Researcher: The target is a Eubacteriales homolog of the transcriptional repressor SmtB: MAVSKSEKSENISAKDENEFCNCNVIHEDVVNYVRERMLEQMQFEKLSMFFKAISDETRIKILYSLSRSKMCVCDLAALLGMTASAISHQLRVLRQAELVRSEKQGKVVYYMLSDNHVNTVFSNALEHIME

The starting binder is this nanobody, numbered sequentially along its chain: QVQLVESGGGLVQAGGSLRLSCAASGSDVVILAMGWYRQAPGKQRDFLAVISFFGGTDYADSVKGRFTISRDNAKNTAYLQMNSLKVEDTAVYYCAAQDLADDDVDYWGQGTQVTVSS

Predicted starting complex, target first:
Amino acid sequence: MAVSKSEKSENISAKDENEFCNCNVIHEDVVNYVRERMLEQMQFEKLSMFFKAISDETRIKILYSLSRSKMCVCDLAALLGMTASAISHQLRVLRQAELVRSEKQGKVVYYMLSDNHVNTVFSNALEHIME
Amino acid sequence: QVQLVESGGGLVQAGGSLRLSCAASGSDVVILAMGWYRQAPGKQRDFLAVISFFGGTDYADSVKGRFTISRDNAKNTAYLQMNSLKVEDTAVYYCAAQDLADDDVDYWGQGTQVTVSS
């Protein structure tokens, strides 16, 4: 009775793996081109915080609603089926992230997107997921 | 998971200055905003100042022009420069931080005593 190890399959696998591993050669000219165009570290951190502040389903719903019209807390709460307290909490987060701003008009405080750049980022992201 | 450590409190004469520090620590913390509050005995906790990661600030009217909030994002540290201190500024000063990572729950330090003598 011959008890032989599967040396044939192991040898084939090792050879194939070595060929795939060799695909990871560093292309120095591309790396240097990109390095010369890197953002500063603080800019990467701000961009990361910006997207983290957006990446919540409730905050996305609020941002979309405000892209269509300025709204007060009570109207947002009614629209989204949430308490005014919960909406106010989310608006505080969005304001601290500089995604929304507010204006008092008479006795009502209205919220709106802070500027058109926020709207453009949202619109581009929405277009992307609809492709 | 966020721990806040205040420092810089103490005794100071009226007209003097103090600088409070609040260092935030914790694994993978995402501190959107840091702020300062104070509470005198038997009184409500009063908002003083807040600063966002992006540098935007807001102040209570009672301290505008005398107090300045700043932050060092690399150190996760906020500072409150308090100038022209008055006896009525005597209170326990609390640091607060808003974290995005987990329900956006505010975190509070244990407080530091500031006493302004005439």

Where do they meet?

Modeller: On a mostly helical surface. The target's Met49, Phe50, Ala53, Val93 and Ala97 offer nonpolar contact, alongside polar residues such as Lys46, Lys52, Arg92, Gln96 and Glu98. All three binder CDR loops take part. Every structure and effect here is computed, with no experimental confirmation.

Researcher: The first round pairs L32D with D103N. In CDR1, Leu32 nestles against the target's Met49, Val93, Gln96 and Ala97, while Asp103 in CDR3 grazes its His89. Keep or toss, binding-wise?

Modeller: Toss; predicted binding worsens sharply, and no reliable pose emerges. Burying a charge among nonpolar groups is a plausible cause, though the two replacements aren't separated.

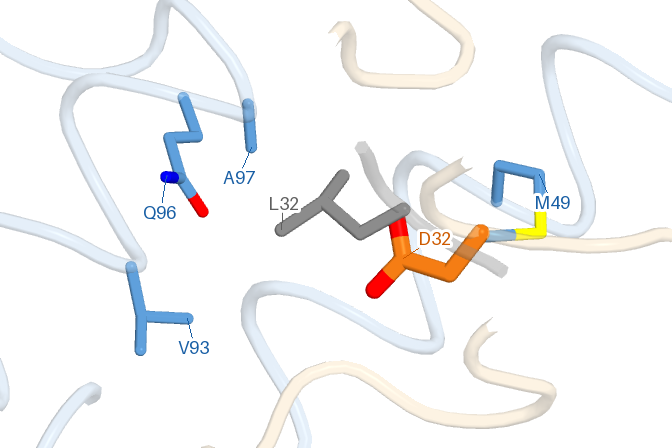
L32D beside the target's Met49, Val93, Gln96 and Ala97, with the old side chain gray, the new one orange and target residues blue. Here and below, any dashes link polar atoms that lie close in one sampled model; a bond that most other predictions lack is treated as absent in the text.

Researcher: Would you expect V30D with D102S to destabilise the complex? Val30 in CDR1 rests against the target's Met49 and Lys52; Asp102 in CDR3 has no consistent partner.

Modeller: No, the complex is likely stabilised, and this becomes the reference, our best design so far. Asp30 keeps both contacts and adds a salt bridge to Lys52. Ser102 brushes the target's His89, and the binder's Asp104 now leans on that histidine too. Either replacement could be responsible.

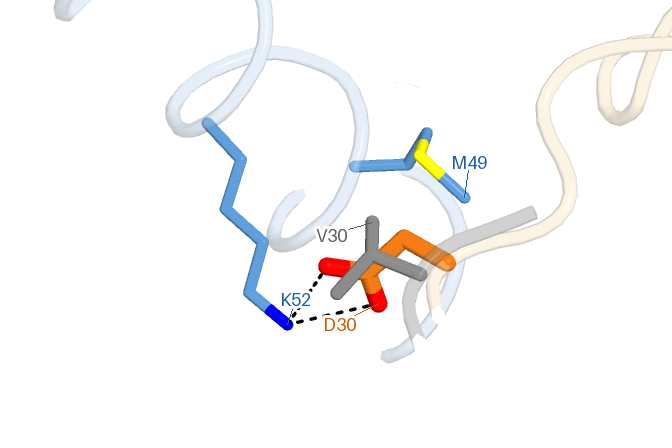
V30D with the target's Met49 and Lys52.

Researcher: Ser52 in CDR2 hydrogen-bonds to the target's Glu98. Would S52N bind better or worse than the reference?

Modeller: Better, by prediction, so Asn52 is carried forward. It retains that bond, adds one to the backbone of the target's Gln96, and lies against both residues. The longer amide probably bridges partners that serine cannot reach together.

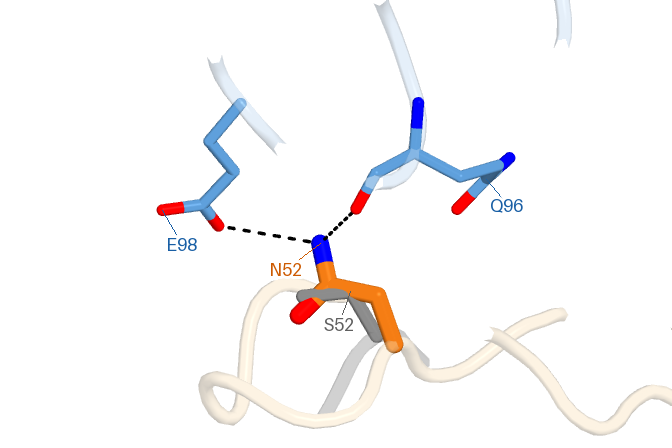
S52N with the target's Gln96 and Glu98.

Researcher: G56I with L100M: keep or toss? Gly56 in CDR2 skims the target's Glu98, and Leu100 in CDR3 sits against its Lys52 and Ala53.

Modeller: Toss; computed binding is far worse, with no dependable placement of the binder. Isoleucine may crowd a spot suited to glycine, or methionine may fit less well than branched leucine. This round can't say which.

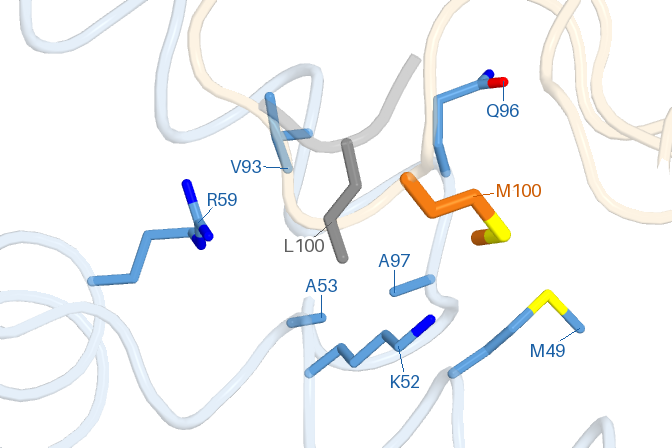
L100M among the target's Met49, Lys52, Ala53, Arg59, Val93, Gln96 and Ala97.

Researcher: Would L100D alone, replacing that leucine beside the target's Lys52 and Ala53, destabilise the complex?

Modeller: Yes, it is likely destabilised severely, and the pose becomes uncertain. A nearby lysine might seem to invite aspartate, but the position apparently depends on leucine's larger, nonpolar surface.

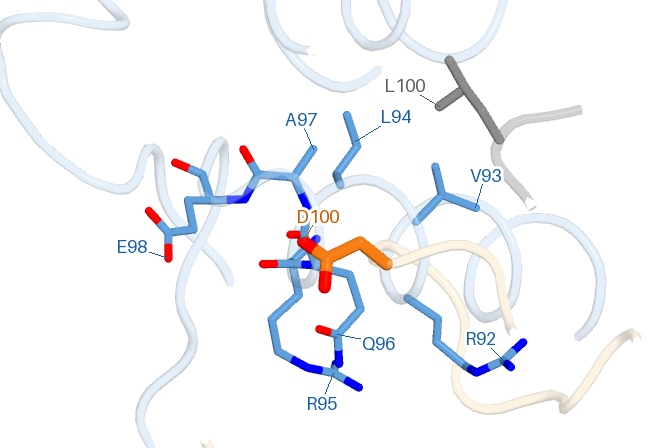
L100D laid onto the earlier design's pose, with target residues Arg92 through Glu98.

Researcher: Would A33T with N52S bind better or worse? Ala33 in CDR1 touches the target's Gln96, and Asn52 bonds to its Gln96 and Glu98.

Modeller: Far worse than the reference in the prediction, with no trustworthy pose. Earlier designs docked with Ser52, so I suspect threonine crowds Gln96, but it isn't tested alone.

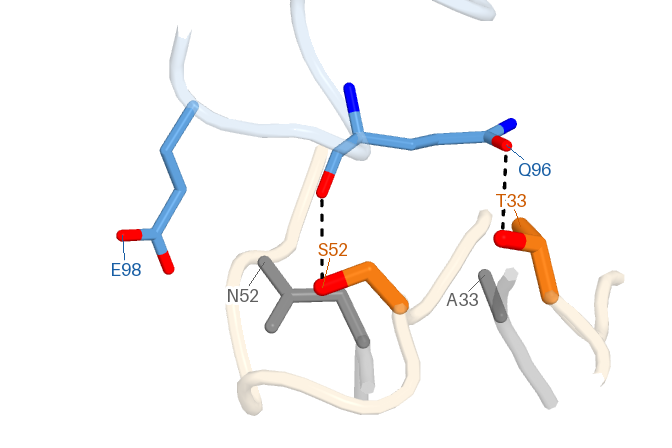
N52S and A33T near the target's Gln96 and Glu98.

Researcher: Now L32Y with N52A. Leu32 contacts the target's Met49, Val93, Gln96 and Ala97, and Asn52 holds its Gln96 and Glu98. Keep or toss?

Modeller: Toss; expected binding falls steeply, and the binder finds no convincing position. Alanine cannot make asparagine's side-chain hydrogen bonds, and tyrosine may be too large. Either could matter.

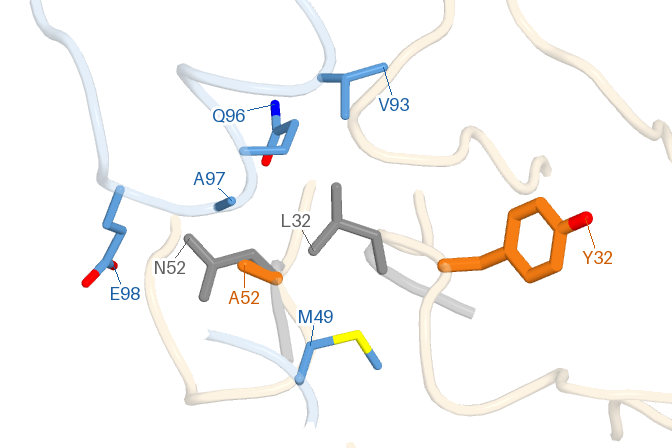
L32Y and N52A laid onto the earlier design's pose, with the target's Met49, Val93, Gln96, Ala97 and Glu98.

Researcher: Would I31V with D106G destabilise the complex? Ile31 in CDR1 only brushes the target's Met49; Asp106 in CDR3 forms a salt bridge with its Arg92.

Modeller: No, stability likely stays about the same, and the reference stands. Val31 still brushes Met49, while Gly106 has no lasting contact. The binder's Leu100 gains contact with Met49, and its Asp104 no longer leans on the target's His89. The salt bridge seems dispensable, perhaps because water competes for such charges, although the shifts could mask a cost.

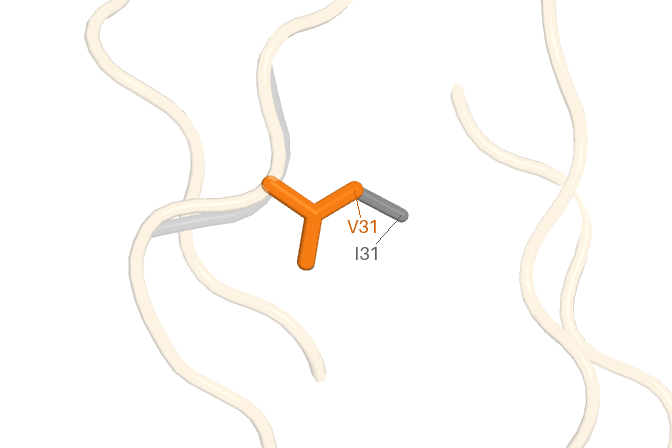
I31V, with no target residue close enough to be drawn.

Researcher: Would L32Y by itself bind better or worse than leucine does against the target's Met49, Val93, Gln96 and Ala97?

Modeller: Much worse than the reference, as modelled, again without a credible pose. Tyrosine is damaging even with the binder's Asn52 intact. Its bulk or its hydroxyl could be the problem.

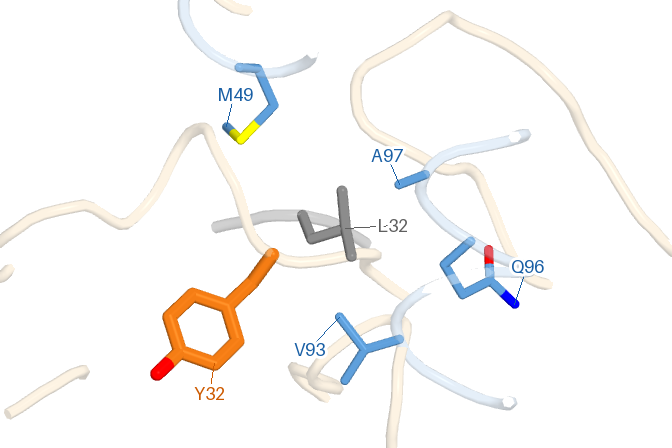
L32Y laid onto the earlier design's pose, with the target's Met49, Val93, Gln96 and Ala97.

Researcher: L32F puts a ring without the hydroxyl into that same leucine's place. Keep or toss?

Modeller: Toss; predicted binding drops heavily, and the docking is unreliable. So the hydroxyl alone can't explain tyrosine's result. I infer a snug nonpolar site that accepts leucine but not a rigid ring, which also fits the round with aspartate.

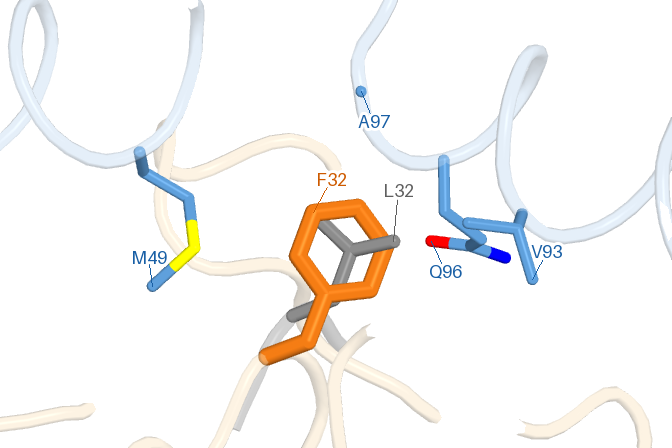
L32F with the target's Met49, Val93, Gln96 and Ala97.

Researcher: The binder's Gln98, in CDR3, makes only glancing contact with the target's Arg92, Val93 and Gln96. Would Q98L destabilise the complex?

Modeller: No, it is likely stabilised, and Leu98 joins the reference. Leucine settles more fully against those same residues. It probably suits the valine and the hydrocarbon stretches of arginine and glutamine better than a polar amide does.

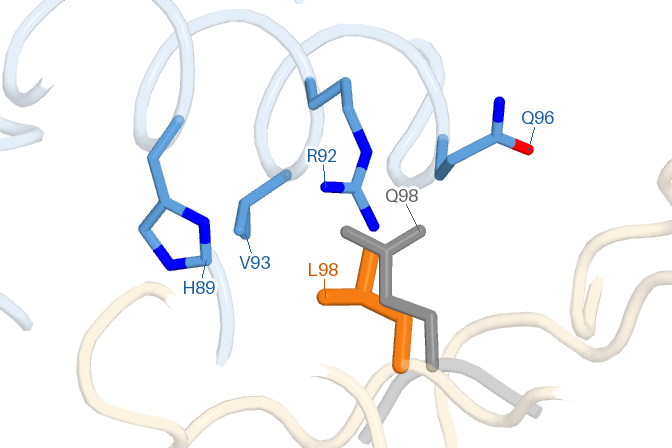
Q98L with the target's His89, Arg92, Val93 and Gln96.

Researcher: Would D30V bind better or worse? Asp30 touches the target's Met49 and forms a salt bridge with its Lys52.

Modeller: Neither; the prediction is about the same, and Asp30 stays. Valine touches both residues without the bridge, so the charge seems to add little here. That hints that D102S mattered in the second round, though the design has changed since.

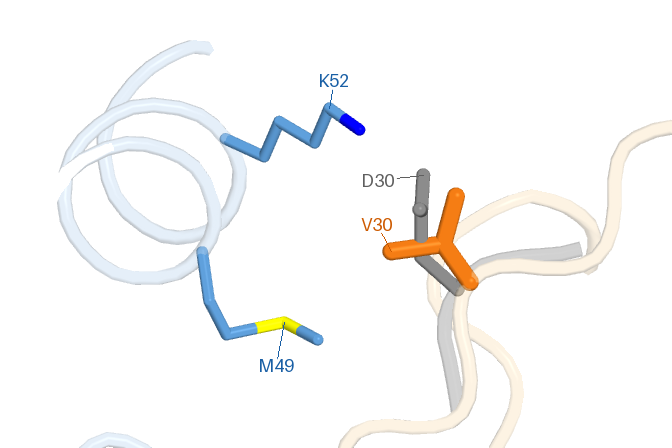
D30V with the target's Met49 and Lys52.

Researcher: A101D with V105D: keep or toss? Neither Ala101 nor Val105, both in CDR3, has a regular partner on the target.

Modeller: Keep; computed binding improves, and both enter the reference. Asp101 lightly touches the target's Arg59, while Asp105 stays free. Extra negative charge may suit this basic neighbourhood, but the contacts explain little, and neither replacement earns the credit alone.

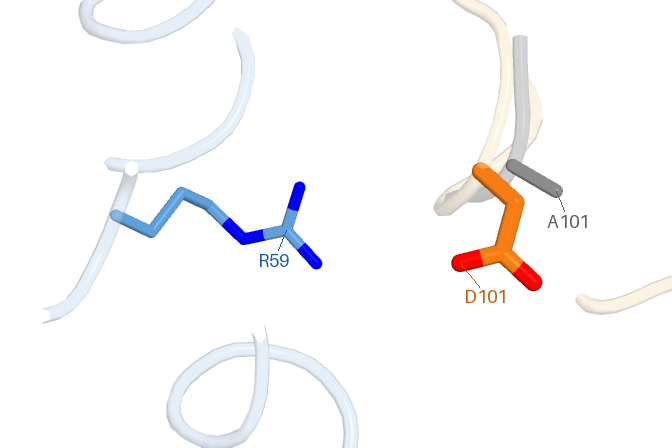
A101D near the target's Arg59.

Researcher: Would F53M with L100H destabilise the complex? Phe53 in CDR2 lies along the target's Glu45, Lys46 and Met49. Leu100 meets its Lys52 and Ala53, and now has a backbone hydrogen bond to its Arg59.

Modeller: Yes, it is likely destabilised, so neither is kept. Met53 retains phenylalanine's partners. His100 keeps the backbone bond and Lys52, but trades Ala53 for Met49. The binder's Asp30 also stops nestling against Lys52, and its Phe54 loses the target's Phe50. The fit seems loosened, by either replacement or both.

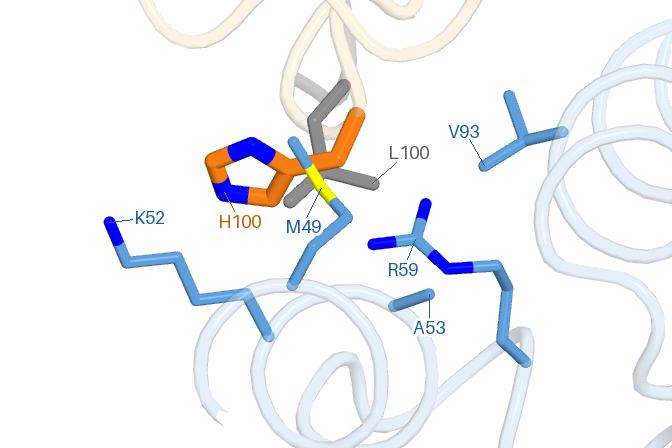
L100H with the target's Met49, Lys52, Ala53, Arg59 and Val93.

Researcher: Would G56Y bind better or worse? Gly56 just grazes the target's Glu98.

Modeller: Far worse than the reference, by prediction, with no settled pose. The loop may need glycine's small size or unusual backbone freedom, which would also fit the round with isoleucine.

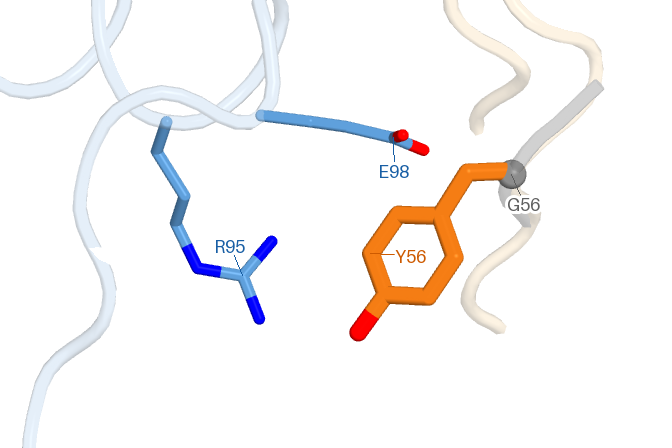
G56Y laid onto the earlier design's pose, with the target's Arg95 and Glu98.

Researcher: Which design comes out best overall?

Modeller: The one carrying V30D, S52N, Q98L, A101D, D102S and V105D: QVQLVESGGGLVQAGGSLRLSCAASGSDVDILAMGWYRQAPGKQRDFLAVINFFGGTDYADSVKGRFTISRDNAKNTAYLQMNSLKVEDTAVYYCAALDLDSDDDDYWGQGTQVTVSS

It is predicted to bind far better than the start, with a confidently modelled interface. The backbones of its Ser102 and Asp104 hydrogen-bond to the target's His89, and its Leu98 now rests mainly on the target's Val93 and Gln96.

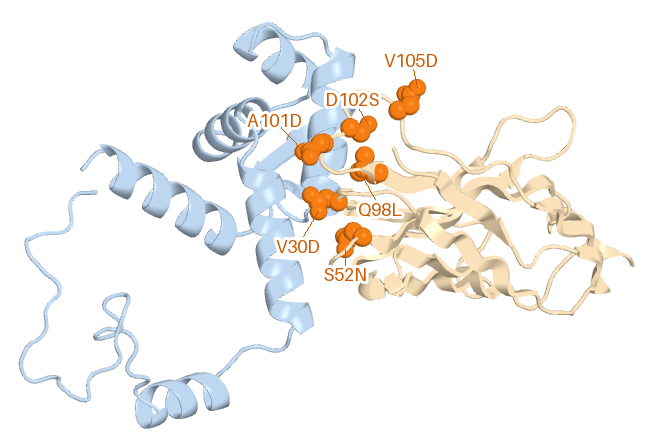
The whole final complex, target pale blue and binder pale orange, with side chains that differ from the start as orange spheres.

Researcher: So what does this target want from a binder?

Modeller: The predictions favor a closely fitted nonpolar core. That means leucine at binder position 32 against the target's Met49, Val93 and Ala97, at 98 against its Val93 and Gln96, and at 100 against its Lys52 and Ala53. The binder's Phe53 and Phe54 cover the surface around Lys46 and Met49, though neither is tested alone.

Around that core, they favor Asn52 bonding to the target's Gln96 and Glu98, and tentatively an acidic CDR3. The salt bridges from binder positions 30 and 106 look optional. They argue against aromatic rings at 32, aspartate at 100 and bulk at 56, and, less certainly, against a charge at 32 or enlarging Ala33.